# Mutating a nanobody against YgiN

The target is the quinol monooxygenase YgiN from Chitinophaga skermanii, or possibly one domain of it.

Target sequence: MKRIPSLFAILPLCLAACTAKPTKDAPPPQKVRLAKIIVDSTQLDAYKSFLQEEIEASINKEPGVITLYAVFEKEQPTHLTILEIYATEADYQAHVKTPHFLKYKNGTQNMVQHLELVEVDPLVPGLIKK

Starting nanobody, numbered sequentially along its chain: QVQLVETGGGLVQAGGSLRLSCATSGFTFSNYEMGWYRQAPGKERELVASIFNEADTNYADSVKGRFTISRDNAKNTISLEMNSLKPDDTAVYYCNILASWYKRYPNWGQGTQVTVSS

The predicted pose of the binder on its target:
Amino acid sequence: MKRIPSLFAILPLCLAACTAKPTKDAPPPQKVRLAKIIVDSTQLDAYKSFLQEEIEASINKEPGVITLYAVFEKEQPTHLTILEIYATEADYQAHVKTPHFLKYKNGTQNMVQHLELVEVDPLVPGLIKK
Amino acid sequence: QVQLVETGGGLVQAGGSLRLSCATSGFTFSNYEMGWYRQAPGKERELVASIFNEADTNYADSVKGRFTISRDNAKNTISLEMNSLKPDDTAVYYCNILASWYKRYPNWGQGTQVTVSS
């Protein structure tokens, strides 16, 4: 019949409770990447119009899009880099499903001769603010 | 040098399924959007599906709901799961980098033949 449940089950143990797994005081890291693009020279003006509309809509409508800072090389005007900063991974995932992103993506698909997307780590996180 | 090797084609009856695979080398795979293309006899090559990541995929209207593109960056591969196949899906299937090589330096593999019989 009975006895004895071990009294060891009663001993208070702080060993696992000392881990800080559930406490994360830091916000999730930003998602940062470079888009390196080469554009068909005969379509450059049309491409710039699509990209400008996309950038303006993204900044104005999506709080989680911190920047889409596009720069064109002076010596090679068909060559551009975009510094993309999203507040979170989830904000990036929402961005690529927006109508303004899809309009840009679909409208420029035949204008883009090179697209490289490089995930990068910022040297000073949070330096660029919206 | 970019290399692309397509496999997984074959003969299948209408309504059947196939899974295509593309092994890649010679570039930093994870940095590029990838696509599956197909070319039927006498037709131009057309984009069927593209992927950068799970959140960023696109499909031609003719294959939406039937085809699924995926990628494995650890293995440098992309795949195309093809379901509910139709005779109109008969073509040679190719993979490639979506943008730069298609227009400027077309570097295509030999492709893999998919034949769908009625």
């Amino acid at each position: 019949m009975k006895r004895i449940p071990s009294l060891f089950a009663i001993l208070p143990l702080c060993l696992a409770a000392c881990t800080a797994k559930p406490t994360k005081d830091a916000p999730p890291p930003q998602k940062v990447r470079l888009a390196k693009i080469i554009v068909d020279s005969t379509q450059l003006d049309a491409y710039k119009s699509f990209l400008q509309e996309e950038i303006e809509a993204s900044i104005n409508k999506e709080p989680g899009v911190i920047t889409l800072y596009a720069v064109f090389e002076k010596e090679q005007p068909t060559h551009l880099t975009i510094l993309e900063i999203y507040a979170t991974e989830a904000d990036y995932q929402a961005h690529v499903k927006t109508p303004h992103f899809l309009k840009y993506k679909n409208g420029t698909q035949n204008m883009v001769q090179h697209l490289e997307l490089v995930e990068v780590d910022p040297l000073v996180p949070g330096l660029i603010k919206k | 040098q970019v290399q692309l090797v397509e496999t997984g084609g074959g003969l299948v009856q209408a309504g059947g399924s196939l899974r295509l695979s593309c092994a890649t080398s010679g570039f930093t795979f994870s940095n590029y959007e990838m696509g599956w293309y197909r070319q039927a006899p006498g037709k131009e090559r057309e984009l069927v599906a593209s992927i950068f990541n799970e959140a960023d995929t696109n499909y031609a209207d003719s294959v939406k709901g039937r085809f699924t593109i995926s990628r494995d960056n650890a293995k440098n591969t992309i795949s195309l799961e093809m379901n509910s196949l139709k005779p109109d899906d008969t073509a040679v299937y190719y993979c490639n980098i979506l943008a730069s090589w298609y227009k400027r330096y077309p570097n295509w593999g030999q492709g893999t033949q998919v034949t769908v019989s009625s």

All structures and binding outcomes here are computed predictions, and none comes from an assay.

## Step 1: Y32→A

Y32, in the binder's CDR1, lies against H114, L115 and E116 on a target strand. What is the expected binding outcome of Y32→A?

Probably greatly diminished binding. The variant cannot be placed on the target with confidence. Alanine's methyl group is likely too small to cover the stretch of strand that the aromatic ring spans. The starting design remains the current lead.

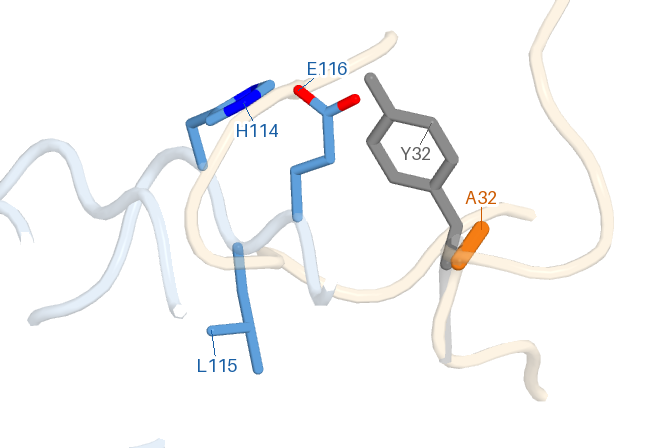
Y32→A near target H114, L115 and E116, with the old side chain gray, the new one orange and target residues blue. Only one of the repeated predictions is pictured each time, with dashes for its possible hydrogen bonds; the description keeps to bonds found in a majority of the models.

## Step 2: D56→G

D56, in the binder's CDR2, forms a salt bridge with K105 on a target helix. Would the D56→G variant outcompete the current lead for the target?

No, it is predicted to lose by a wide margin, and no reliable binding mode emerges. Glycine removes the negative charge and loosens the backbone, either of which could unsettle the loop. The mutation is dropped.

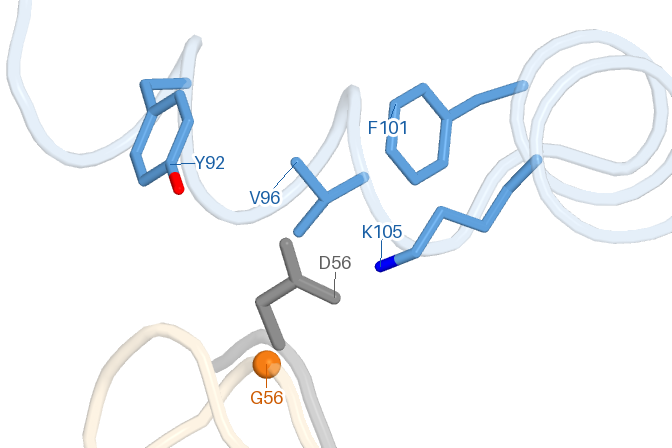
D56→G near target Y92, V96, F101 and K105.

## Step 3: D56→G and A99→F

The binder's D56 pairs with target K105, while A99, in CDR3, rests against target H114. Where does the variant with D56→G and A99→F stand relative to the current lead?

Far behind in predicted binding, with no trustworthy placement on the target. Phenylalanine might crowd the space that alanine occupies, but D56→G alone already causes a large setback. We learn only that A99→F does not rescue it. Neither mutation is kept.

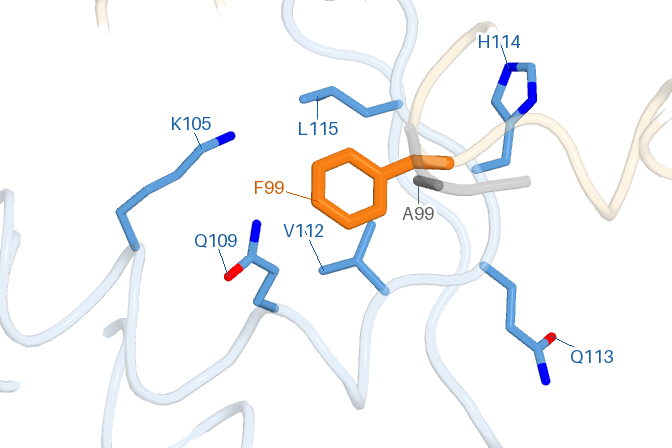
A99→F near target K105, Q109, V112, Q113, H114 and L115.

## Step 4: K103→T

K103, in the binder's CDR3, has no lasting contact with the target. Should the K103→T variant bind worse than the current lead?

No, it is predicted to bind better. T103 has no persistent contact either, but its neighbors gain some. The binder's S100 and W101 form backbone-to-backbone hydrogen bonds with target V112 and Q113, respectively, and W101 settles against target I38.

The benefit therefore looks indirect. Threonine is β-branched and favors an extended backbone, which may help CDR3 line up along the target strand. The K103→T variant becomes the current lead.

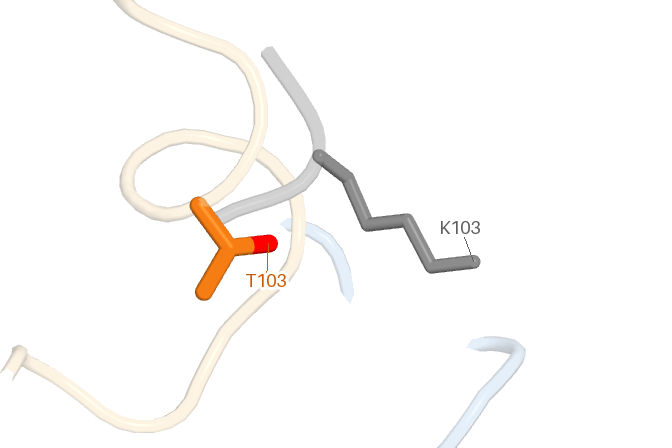
K103→T, with no target residue close enough to be drawn.

## Step 5: Y102→R

In the current lead, the CDR3 residue Y102 hydrogen-bonds to target H114. What is the expected binding outcome of Y102→R?

Probably much weaker binding. R102 only grazes target N110. The binder also loses the backbone bonds from S100 to target V112 and from A55 to target K97, along with the contact between W101 and target I38. A flexible, charged arginine seems unable to hold the loop where the rigid tyrosine does. Y102 stays.

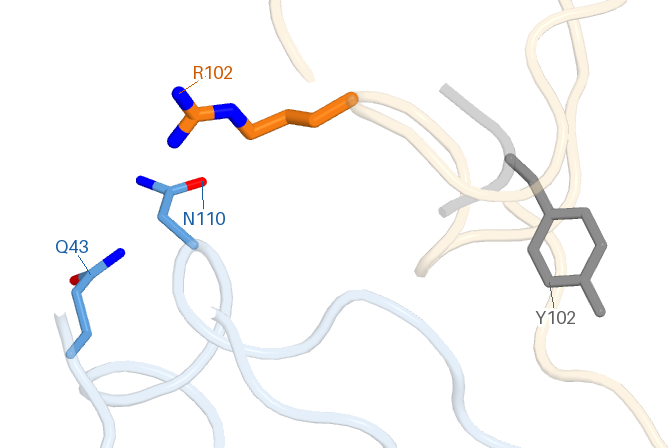
Y102→R near target Q43 and N110.

## Step 6: A55→V

A55, in the binder's CDR2, touches Q93 on a target helix and hydrogen-bonds through its backbone to target K97. Would the A55→V variant outcompete the current lead?

No, it is predicted to lose. V55 keeps the Q93 contact and reaches target V96, but the K97 bond disappears. In CDR3, W101 loses target I38 and Y102 loses its bond to target H114. In this design, the extra bulk may nudge the whole binder, trading a local gain for losses elsewhere. A55 is retained.

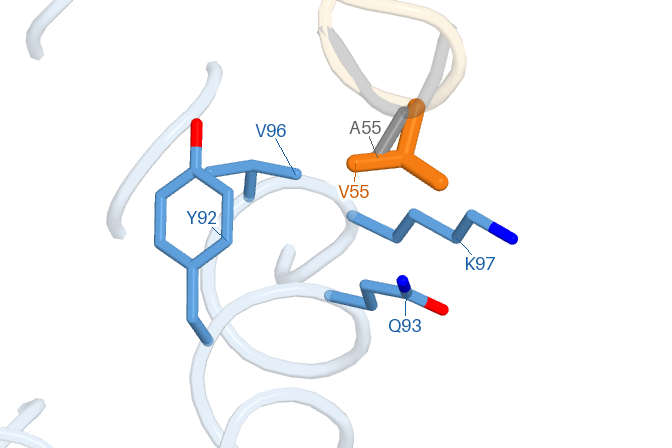
A55→V near target Y92, Q93, V96 and K97.

## Step 7: F52→L

F52, in the binder's CDR2, lies against L117 on the target strand. Where does the F52→L variant stand relative to the current lead?

Behind it in predicted binding. L52 still touches L117, yet the binder's A55 loses its bond to target K97 and W101 slips away from target I38. Being hydrophobic is apparently not enough here, and the broad, flat ring may help set the binder's angle. Leucine is not adopted.

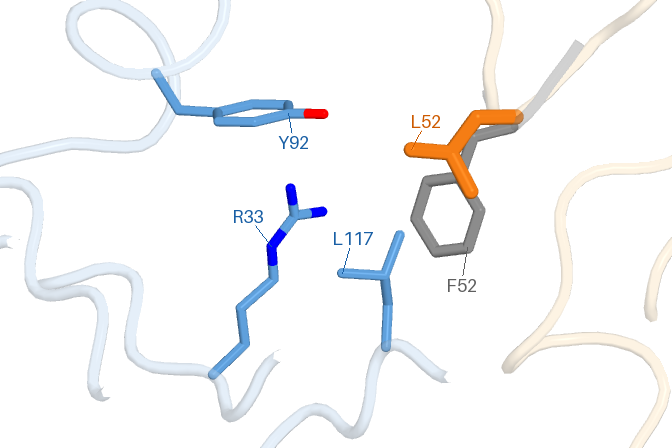
F52→L near target R33, Y92 and L117.

## Step 8: D56→E

The binder's D56 still forms its salt bridge with target K105. Should the D56→E variant bind worse than the current lead?

No, it is expected to bind better. E56 switches its salt bridge to target R33, hydrogen-bonds to target Y92, and lies against both Y92 and target V96. The extra methylene probably lets the carboxylate reach new partners while the carbon chain covers part of the helix.

Together with step 2, this suggests that the position wants an acid, though not necessarily one paired with K105. The current lead now carries D56→E and K103→T.

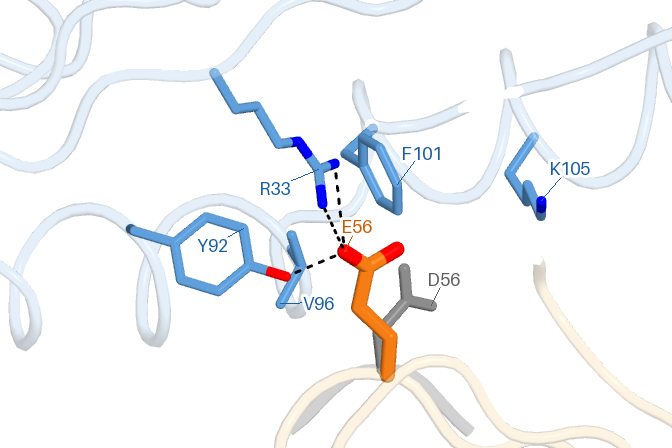
D56→E near target R33, Y92, V96, F101 and K105.

## Step 9: F52→T and S100→D

The binder's F52 rests against target L117, and in the current lead S100 only brushes target Q113 and H114. What is the expected binding outcome of F52→T with S100→D?

Probably sharply diminished binding, with no dependable model of the complex. Threonine removes the ring, whose loss is costly in step 7, and aspartate may put a charge where it has no good partner. The two effects cannot be separated, and both mutations are discarded.

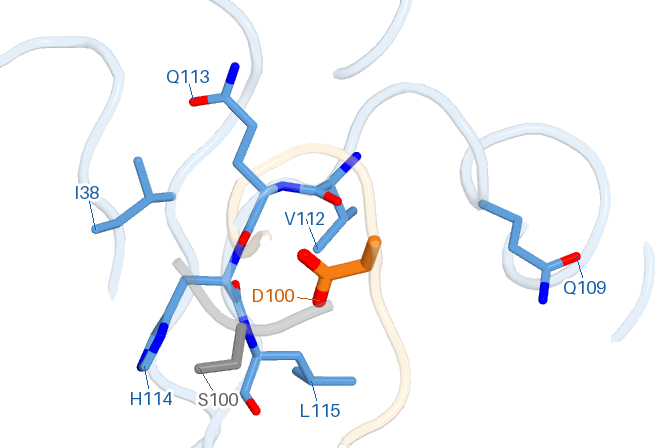
S100→D near target I38, Q109, V112, Q113, H114 and L115.

## Step 10: S30→G and E33→D

In the binder's CDR1, S30 makes only glancing contact with target L117, while E33 forms a salt bridge with target K105. Would the variant with S30→G and E33→D outcompete the current lead?

No, it is predicted to lose heavily, and its position on the target is uncertain. Aspartate keeps the charge but may be too short to reach K105, while glycine may make CDR1 too flexible. Neither is tested alone, so either could be responsible. The current lead is unchanged.

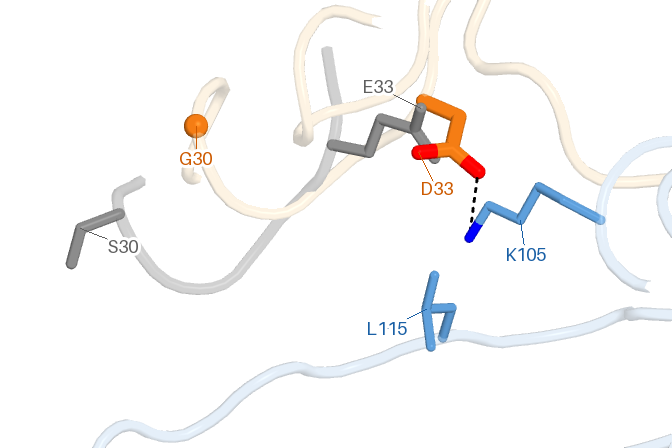
E33→D and S30→G near target K105 and L115.

## Step 11: F52→L and A55→G

The binder's F52 contacts target L117, and A55 contacts target Q93. Where does the variant with F52→L and A55→G stand relative to the current lead?

Far behind in predicted binding, with no convincing docked arrangement. F52→L alone causes a smaller setback in step 7, so losing the methyl group and stiffness of A55 may add to the damage. That comparison involves an earlier lead, however, and is only suggestive. Neither mutation goes forward.

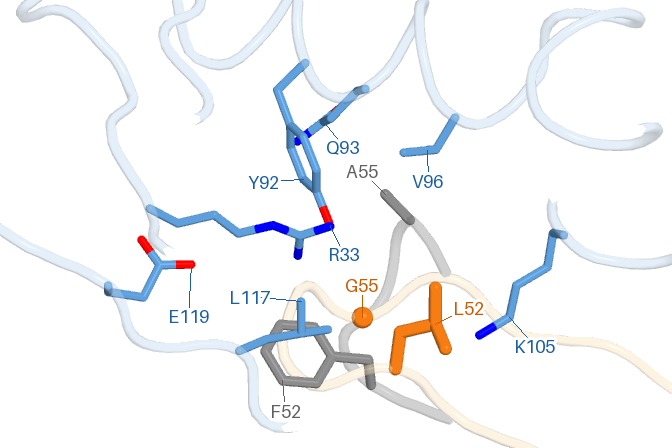
F52→L and A55→G near target R33, Y92, Q93, V96, K105, L117 and E119.

## Step 12: F52→Y and R104→K

The binder's F52 sits against target L117, whereas R104, in CDR3, has no consistent target contact. Should the variant with F52→Y and R104→K bind worse than the current lead?

No, the prediction is that it binds better. Y52 preserves the ring against L117 and adds a hydrogen bond to target E119, whose carboxylate is a natural partner for a hydroxyl. K104 remains out of regular contact.

The new bond is a plausible explanation, but R104→K could contribute indirectly, so the gain belongs to the pair. Both mutations join the current lead.

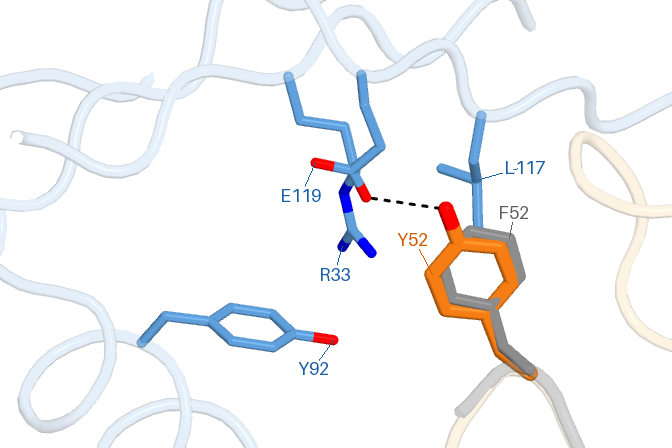
F52→Y near target R33, Y92, L117 and E119.

## Step 13: N58→K and P106→E

Neither N58, in the binder's CDR2, nor P106, in its CDR3, stays in contact with the target. What is the expected binding outcome of N58→K with P106→E?

Probably diminished binding. K58 hydrogen-bonds to target N106 and Q109, while the binder's E106 finds no stable partner. The contacts do not explain the decline. Removing proline could loosen CDR3, or the lysine could carry a cost of its own. The pair is set aside.

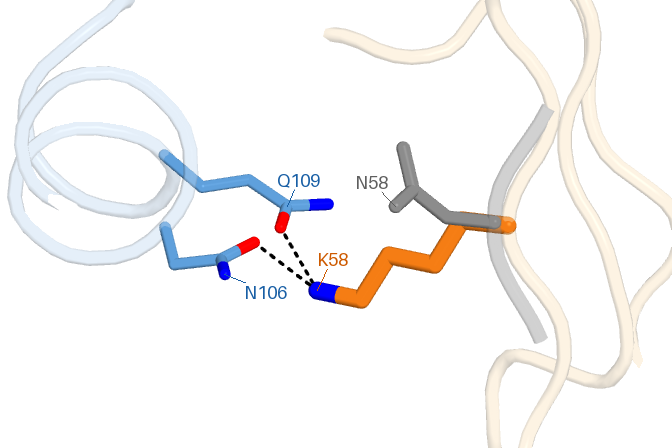
N58→K near target N106 and Q109.

## Step 14: A55→V and W101→F

The binder's A55 touches target Q93. Its W101 lies against target I38, Q113 and H114 and shares a backbone hydrogen bond with Q113. Would the variant with A55→V and W101→F outcompete the current lead?

Plausibly not; they look evenly matched in predicted binding. V55 spreads across target Y92, Q93 and V96, while F101 holds no lasting contact. A gain at the helix may offset a loss at the strand. Since A55→V alone sets back the earlier lead in step 6, any such benefit would depend on the surrounding sequence. The current lead keeps A55 and W101.

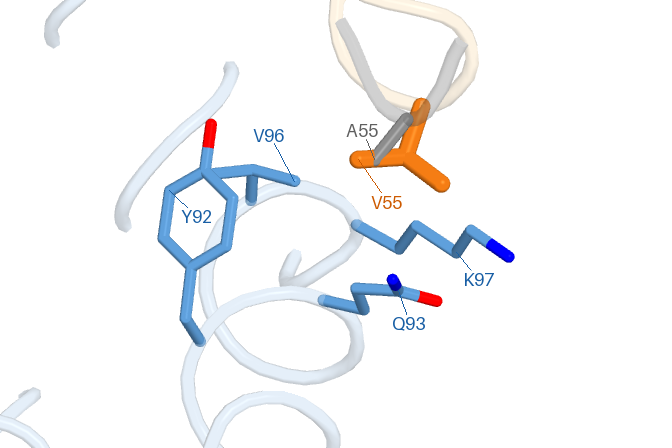
A55→V near target Y92, Q93, V96 and K97.

## Step 15: N58→K

The binder's N58, which has no regular target partner, now changes alone. Where does the N58→K variant stand relative to the current lead?

Behind it in predicted binding. K58 again hydrogen-bonds to target N106 and Q109, and this time the binder's A55 loses touch with target Q93. Lysine is thus unfavorable even without P106→E. Perhaps its charge sits poorly near target K105, or its new bonds pull CDR2 out of position. N58 stays.

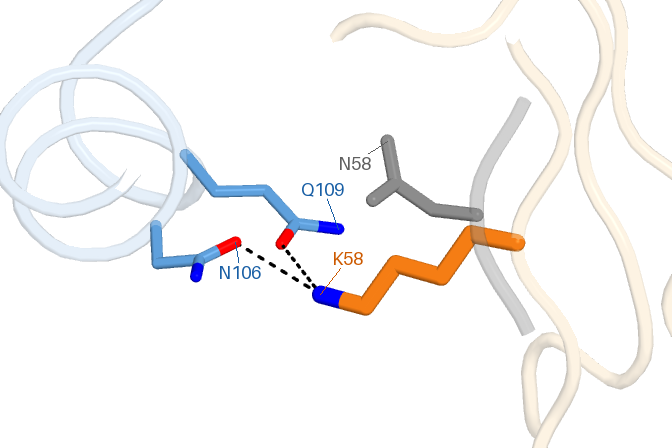
N58→K near target N106 and Q109.

## Step 16: S100→N

In the current lead, the binder's S100 hydrogen-bonds to the backbone of target V112 through both its own backbone and its side chain. Should the S100→N variant bind worse?

No, it is expected to bind about the same. N100 gives up the V112 bonds and only skims target Q113. Those bonds may add little net stability, since water can satisfy the same groups. With no gain, S100 is retained.

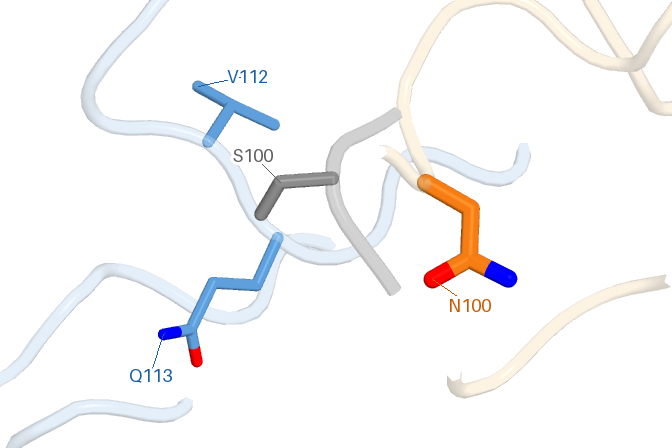
S100→N near target V112 and Q113.

## The resulting design

The best design overall is the lead from step 12, carrying F52→Y, D56→E, K103→T and R104→K. It is predicted to bind far better than the starting nanobody, and its interface is modelled with confidence.

Its sequence: QVQLVETGGGLVQAGGSLRLSCATSGFTFSNYEMGWYRQAPGKERELVASIYNEAETNYADSVKGRFTISRDNAKNTISLEMNSLKPDDTAVYYCNILASWYTKYPNWGQGTQVTVSS

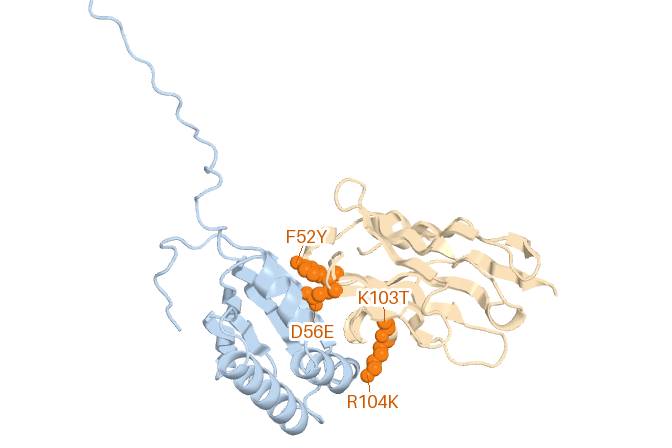
The whole final complex, with the target pale blue, the binder pale orange and the side chains that differ from the start shown as orange spheres.

## What this target wants from a binder

The predictions favor a binder that covers the target strand from Q113 to E119 and the helical surface beside it. Along the strand, they favor aromatic binder residues: Y32 against target H114, L115 and E116, Y52 against target L117 with its hydroxyl reaching E119, and Y102 bonded to target H114. The binder's N31 also bonds to target E116 and to the backbone of L117, though it is never varied.

Toward the helices, the predictions favor long acidic side chains. The binder's E56 links target R33, Y92 and V96, while E33 pairs with target K105, although its importance is not isolated. Alanine at binder position 55 suits the spot beside target Q93.

In CDR3, threonine is favored over lysine at position 103, apparently because it shapes the loop. Position 100 tolerates serine or asparagine. W101 makes broad contact, but phenylalanine there is tolerated alongside V55.

The predictions argue against removing the rings at binder positions 32, 52 and 102, and against glycine at 56 or lysine at 58. Added contacts are not enough to favor a mutation: the gains here come with a better-placed acid, a modified aromatic position and its accompanying CDR3 change, and a loop residue that makes no lasting contact itself.